The target is a bacterial protein of the SirA family, possibly a single domain of it. Its binding site spans helical surfaces with both nonpolar and charged side chains, together with neighboring loops.

Target sequence: MSETFPEHWEFDDEFDGGEETCGRVIINLYTYLKPMPPGYRILLISKDPAAPYEFPAWCRMTGNALLDMSHPYYLVEYKPQLKKE

Starting nanobody: QVQLVETGGGLVQAGGSLRLSCAASGNISYIHADGWFRQAPGKQRELVAAIFSDGGTNYADSVKGRFTISRDNTKGSVYLQMNSLKPEDTAVYYCAALILSKSDELEFYWGRGTQVTVSS

A model of the two together, with the target as the first chain:
């Protein structure tokens, strides 16, 4: 399954959402990324048909970069910009 | 099922203030994130501000220091306080929320938008 993503993608880690809904993947990924260094790249895998629409919006809200996508694969770069006051 | 309704838009002079409100209703289990986007005529919809369930916030550079997003957990409402308004802030402002329904579906929901017009 991972063998069908674009060969030129470079990433540090994989986050396989499998058959989980996009919402569950997003919530888990939000927590998973918190300890990671800025610039950490993750290959996100989600088979949910909503993923092509929902992951880009989530990336805009967090400030994470969606570098490329080819469903079910999404290349995300962590850019921790959220502030707590 | 889930509905977002914006209020608080209107016409205001440059340098003035407005407060936008967004009320979410329906079959809601958990709200992961709320945000405000805006779209001026002929432009793409852009993020203005976001607030996450853990309190984390993100702002567009163009509004930092002037706009504040907040959440009232008692009322389940999200607010955008807009100070020192400029004519370039003129746009339709949309509330967005990433909501987990009681049917265990996480989706983005969008309001119909509220017009903000800042005159010089």
């Amino acid at each position: 399954m991972s063998e069908t993503f674009p060969e030129h993608w470079e990433f540090d880690d994989e986050f396989d959402g499998g058959e989980e809904t996009c919402g569950r993947v997003i919530i888990n990924l939000y927590t998973y990324l918190k300890p990671m260094p800025p610039g950490y790249r993750i290959l996100l895998i989600s088979k949910d048909p909503a993923a092509p629409y929902e992951f880009p919006a989530w990336c805009r809200m967090t400030g994470n970069a969606l570098l490329d996508m080819s469903h079910p694969y999404y290349l995300v770069e962590y850019k921790p910009q959220l502030k707590k006051e | 099922q889930v509905q977002l309704v914006e209020t608080g838009g209107g016409l205001v002079q440059a340098g003035g203030s407005l407060r936008l409100s967004c009320a979410a209703s329906g079959n809601i289990s958990y709200i992961h994130a709320d945000g405000w986007f805006r779209q001026a005529p002929g432009k793409q919809r852009e993020l203005v501000a976001a607030i996450f369930s853990d309190g984390g916030t993100n702002y567009a550079d163009s509004v930092k220091g002037r706009f504040t997003i907040s959440r009232d957990n008692t009322k389940g409402s999200v607010y955008l306080q807009m100070n020192s308004l400029k004519p370039e802030d003129t746009a339709v402002y949309y509330c967005a929320a990433l909501i987990l329904s009681k049917s265990d579906e996480l989706e983005f929901y969008w309001g119909r938008g509220t017009q903000v017009t800042v005159s010089s």

Numbering runs sequentially along each chain, without an antibody scheme. All structures and outcomes here come from computation, and none has been confirmed by experiment. Every edit is in the binder, and each mutant is compared with the working design, the best one so far.

What is G56K likely to do to binding?

Prediction: Likely diminish it. Binder G56, in CDR2, only grazes target L82, K83 and K84, and with lysine there the model cannot place the binder reliably. A positive charge may be unwelcome beside those lysines, or the loop may need glycine's flexibility. The starting design stays.

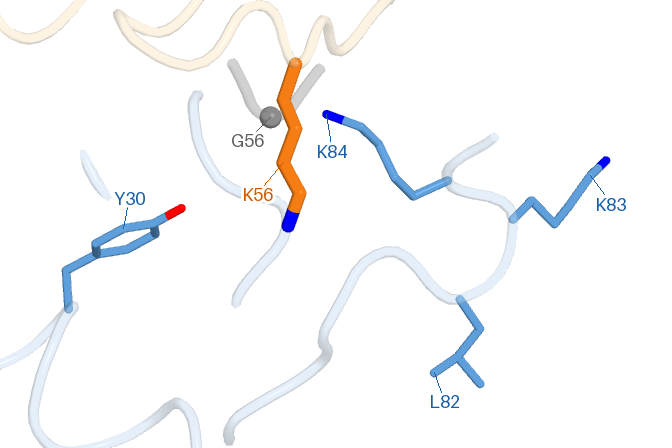
G56K near target Y30, L82, K83 and K84, with the old side chain gray, the new one orange and target residues blue. Here and below, any dashes link polar atoms that lie close in one sampled model; a bond that most other predictions lack is treated as absent in the text.

What is the likely effect of H32Y/L106G/F108E?

Prediction: Likely a large loss in binding. Binder H32, in CDR1, rests on target I27 and Y30. In CDR3, L106 covers target G23, and F108 lies against target E54, W58 and M61. The mutant has no dependable placement. Removing both nonpolar CDR3 side chains may cost too much buried surface, but no single edit can be blamed. We keep none.

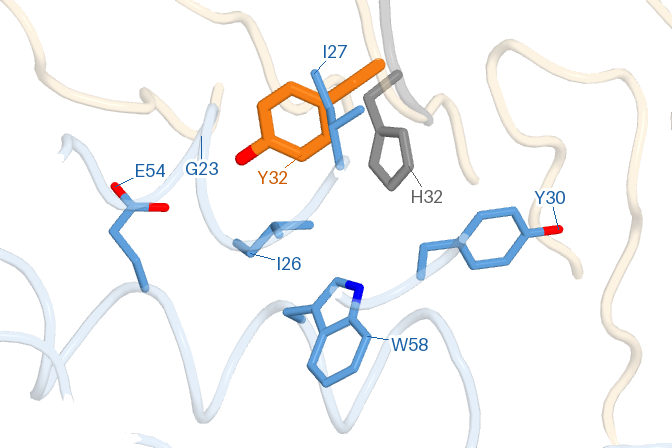
H32Y with target G23, I26, I27, Y30, E54 and W58.

Does H32W/D54F give the target a stronger partner than the working design?

Prediction: No, a weaker one. Binder W32 keeps the histidine's contacts and reaches target W58. In CDR2, however, F54 gives up the aspartate's hydrogen bond to target Y30 and salt bridge to target K34, offering only nonpolar contact with target Y30 and L82. Those polar losses plausibly outweigh the gain, and both edits are dropped.

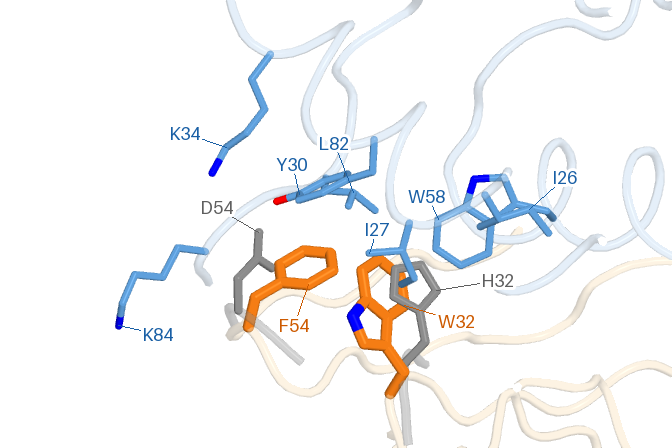
H32W and D54F with target I26, I27, Y30, K34, W58, L82 and K84.

In the model, does H32Y/E105R tighten or loosen the complex?

Prediction: It tightens the complex. Binder Y32 nestles against target I26, Y30 and W58, hydrogen-bonding to W58 and the I26 backbone. In CDR3, E105 had no lasting contact, whereas R105 touches target T21 and forms salt bridges with target D48 and E54. Tyrosine supplies both a ring and a polar tip, and arginine suits the acidic patch. The binder also shifts position, and credit cannot be divided. Both edits enter the working design.

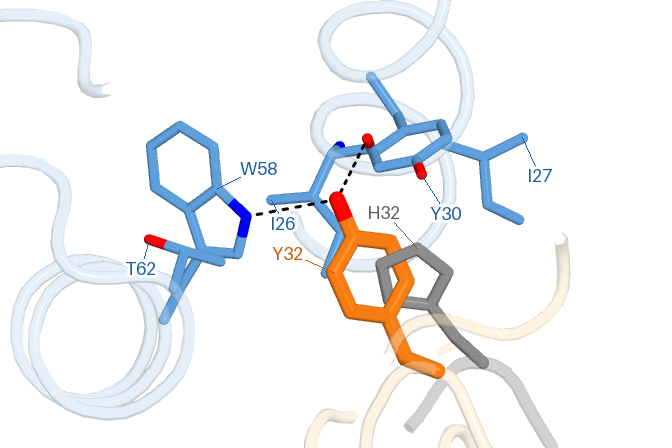
H32Y with target I26, I27, Y30, W58 and T62.

Suppose we are considering ordering F52Q/D54F/G56P. Does it bind better or worse?

Prediction: Much worse, and the model finds no convincing arrangement. These CDR2 edits remove the ring of binder F52 from target Y30, T62 and Q81, sacrifice the aspartate's bonds to target Y30 and K34, and replace a flexible glycine with rigid proline. Any of these could be responsible. The working design stands.

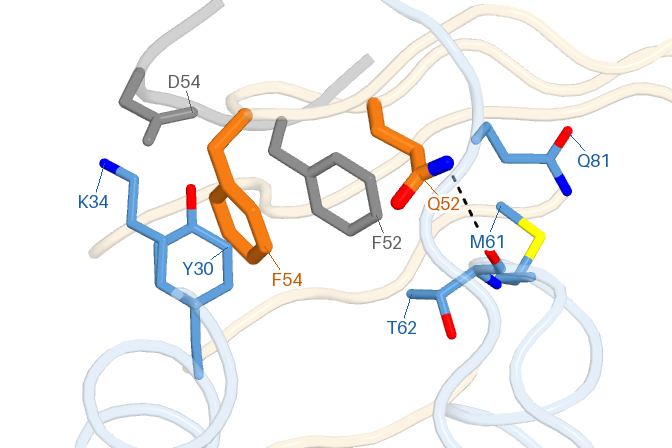
F52Q and D54F with target Y30, K34, M61, T62 and Q81.

If we make A33V/F108E, do we lose affinity?

Prediction: No, we gain it. Binder V33, in CDR1, meets target M61 as alanine did, with more nonpolar bulk. E108 loses the phenylalanine's contact with target A57 but still touches M61 and adds a salt bridge to target R60. Binder A96 also reaches M61. Both edits are kept. F108E, like H32Y, appeared earlier in a much weaker mutant, so a combination's result need not describe each member.

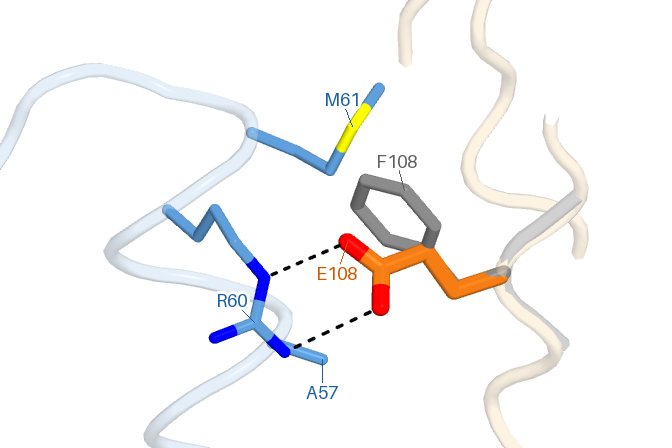
F108E with target A57, R60 and M61.

What is G35L/T57A/R105P likely to do to binding?

Prediction: Likely diminish it greatly, leaving the binder's position uncertain. Binder G35 (CDR1) is just within reach of target M61, and T57 (CDR2) of target Q81 and L82. Proline cannot make the salt bridges from binder R105 to target D48 and E54, a plausible cause, though leucine may also crowd position 35. Nothing carries forward.

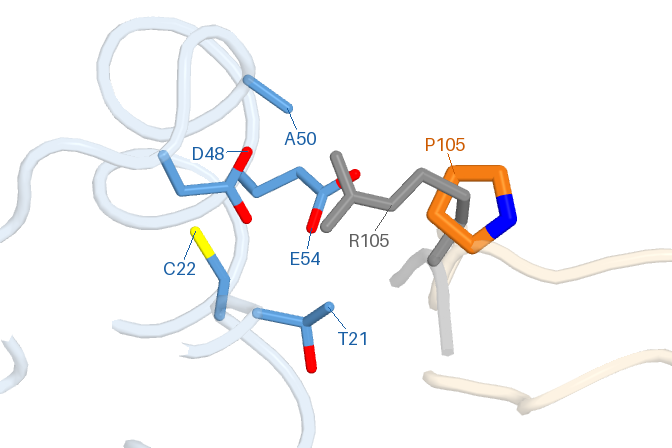
R105P overlaid on the working design's pose, with target T21, C22, D48, A50 and E54.

What is the likely effect of T57S/A97Y?

Prediction: Likely a large loss in binding. Binder S57 gains hydrogen bonds to the target L82 backbone, while Y97, in CDR3, only brushes target M61, as alanine did. Elsewhere, binder Y32 loses its bond to the target I26 backbone, and binder E108 leaves M61. The bulky tyrosine may disturb the surrounding loops. We discard both edits.

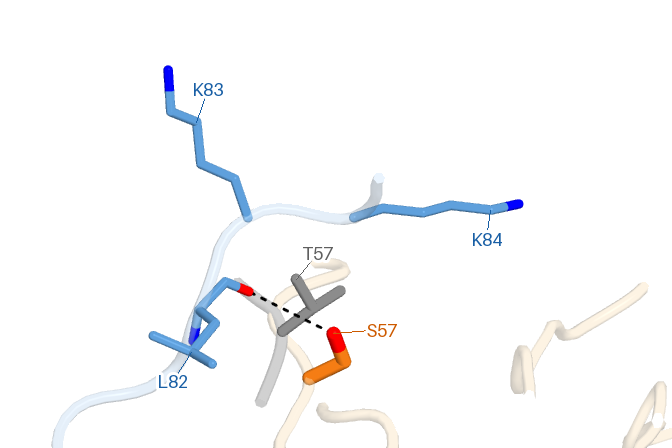
T57S with target L82, K83 and K84.

Does T57I alone give the target a stronger partner?

Prediction: No, a weaker one. Binder I57 makes a backbone hydrogen bond with target L82, which threonine scarcely touched, but binder Y32 again loses its bond to target I26. This suggests that a bond gained at the edge can cost a more useful one at the center. T57 stays.

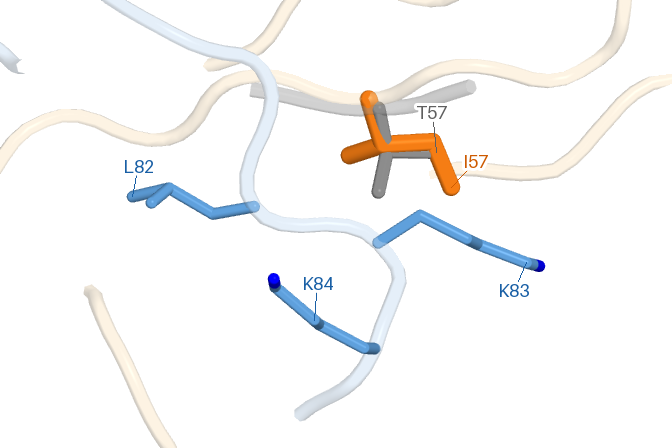
T57I with target L82, K83 and K84.

In the model, does V33F/D104E/R105D tighten or loosen the complex?

Prediction: It loosens the complex greatly, and no trustworthy pose emerges. Binder R105 paired with target D48 and E54, which would probably repel an aspartate. The other edits lengthen the CDR3 acid beside target T21 and put a large ring where valine met target M61, so they may contribute too. All are set aside.

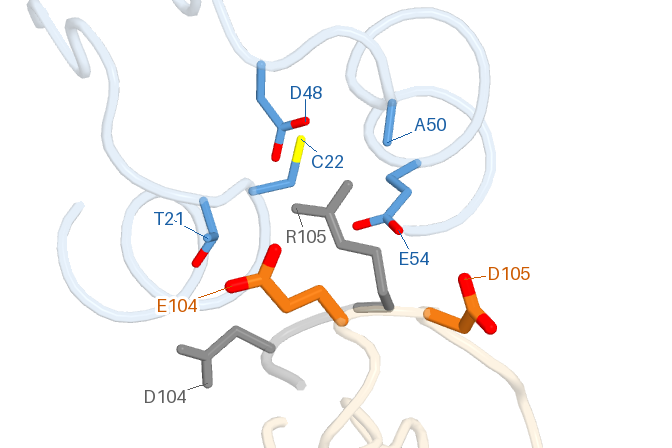
D104E and R105D with target T21, C22, D48, A50 and E54.

Should we expect S53F to bind better or worse?

Prediction: Better. Binder S53, in CDR2, makes no consistent contact, but phenylalanine settles against target Y30 without disturbing other contacts. This edit stands alone, so it earns the credit, probably by burying more of that aromatic ring. F53 joins the working design.

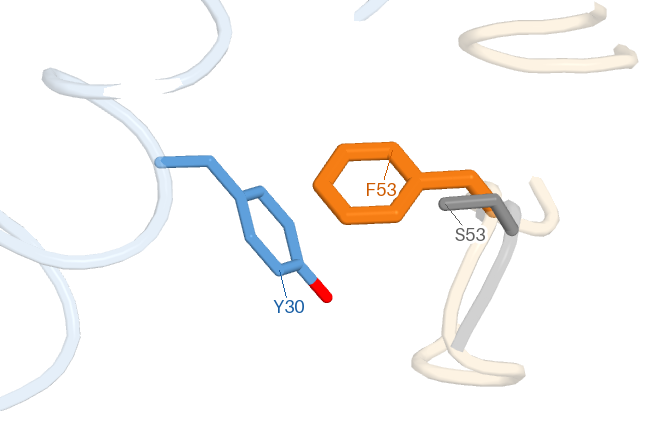
S53F with target Y30.

If we make T57L/L106K/E108Q, do we lose affinity?

Prediction: Yes, affinity falls sharply. Binder L106 lay against target G23, I26 and E54, with a backbone hydrogen bond to E54, and lysine holds none of this. Neutral Q108 loses the salt bridge to target R60, while L57 only skims target Q81. The binder moves, and its Y32 loses its hydrogen bonds. Weakened CDR3 anchoring is a reasonable explanation. The working design is unchanged.

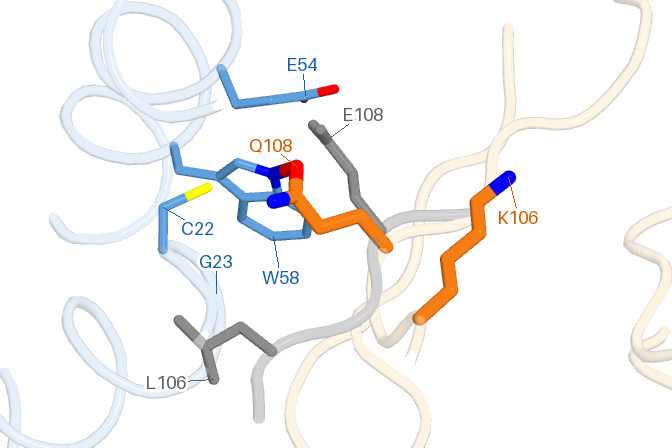
L106K and E108Q with target C22, G23, E54 and W58, the earlier binder overlaid on the new pose.

What is D34T/L100I/D104G likely to do to binding?

Prediction: Likely enhance it. In CDR3, binder I100 adds target I26 to the leucine's contacts with G23 and I27. G104 sheds its side chain but keeps the backbone hydrogen bond to target G23, and binder L106 now reaches target C22. Position 34, in CDR1, has no stable contact before or after. The loop may fit the helix more closely, although no edit is isolated. We keep all three.

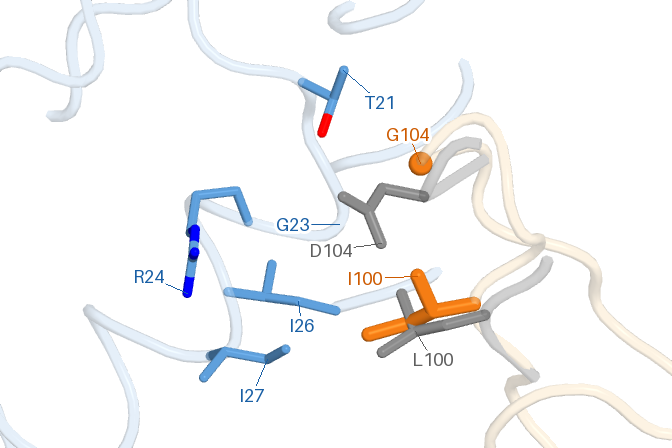
L100I and D104G with target T21, G23, R24, I26 and I27.

What is the likely effect of S103E?

Prediction: Likely no real change. Serine and glutamate at this CDR3 position both make only glancing contact with target T21, so the charge apparently finds no partner. S103 stays.

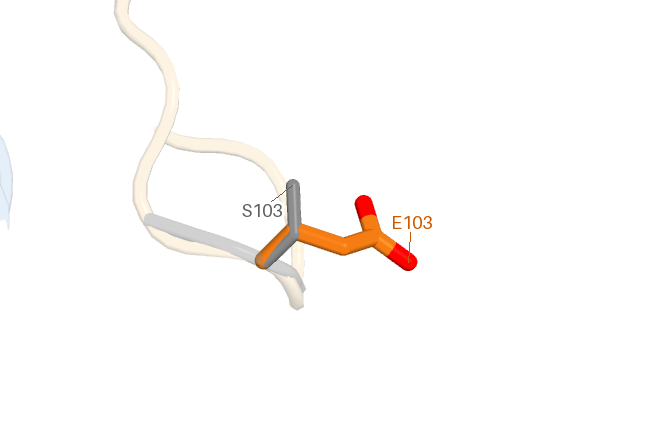
S103E, with no target residue near enough to draw.

Does Y32M/G55D give the target a stronger partner?

Prediction: No, a much weaker one. Binder M32 touches target I26 and Y30 but loses the tyrosine's hydrogen bonds and its contact with target I27 and W58. Position 55, in CDR2, stays clear of the target. The missing tyrosine is the visible explanation, though replacing glycine could also strain the loop. Neither edit is retained.

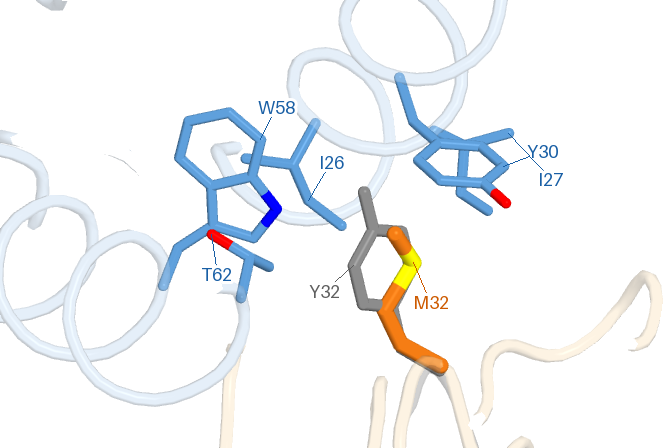
Y32M with target I26, I27, Y30, W58 and T62.

In the model, does G35I/D54V/A97Y tighten or loosen the complex?

Prediction: It loosens the complex greatly, with no reliable binding geometry. Valine cannot reproduce the polar bonds from binder D54 to target Y30 and K34. Binder G35 and A97 lie at the fringe of target M61, where larger side chains may not fit. These edits are dropped too.

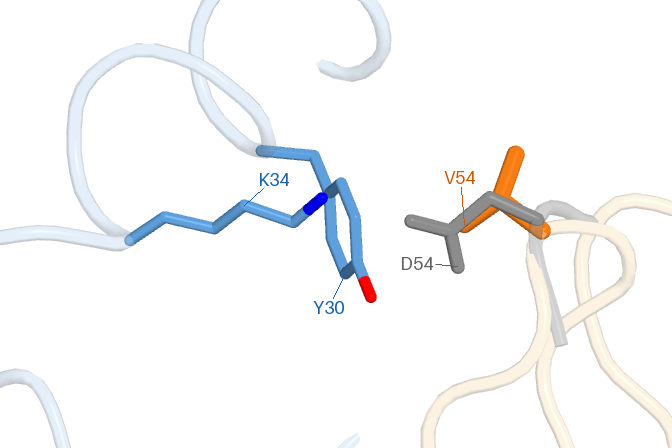
D54V with target Y30 and K34.

The best design overall carries H32Y/A33V/D34T/S53F/L100I/D104G/E105R/F108E. It is predicted to bind far better than the start, with a confidently modelled interface.

Final sequence: QVQLVETGGGLVQAGGSLRLSCAASGNISYIYVTGWFRQAPGKQRELVAAIFFDGGTNYADSVKGRFTISRDNTKGSVYLQMNSLKPEDTAVYYCAALIISKSGRLEEYWGRGTQVTVSS

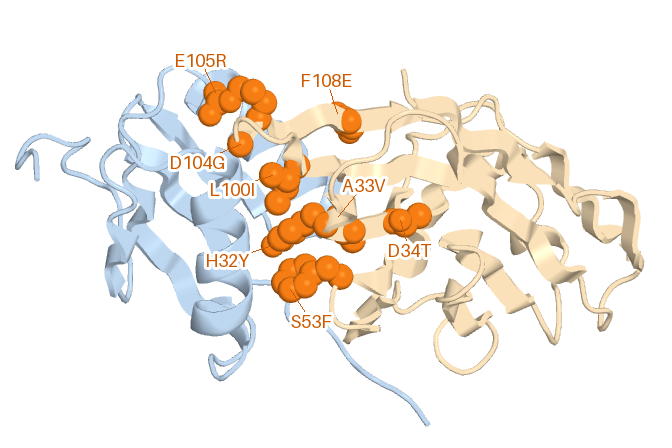
The final complex, with the target pale blue, the binder pale orange and side chains that differ from the start as orange spheres.

The predictions favor a binder that covers this target's nonpolar helical surface and matches the charges around it. Tyrosine at binder position 32 hydrogen-bonds to target I26 and W58, while aromatic rings at 52 and 53 cover target Y30. Nonpolar side chains at 33, 37, 96 and 98 surround target M61, and those at 100 and 106 meet the helix around target I26, beside a backbone bond from binder G104 to target G23. For charge, the favored arrangement is binder D54 facing target K34, R105 facing target D48 and E54, and E108 facing target R60.

The predictions argue against lysine at binder position 56 and isoleucine at 57. Less certainly, because those edits came in groups, they also disfavor bulk at 35 or 97, replacing Y32 or L106, and removing the paired charges.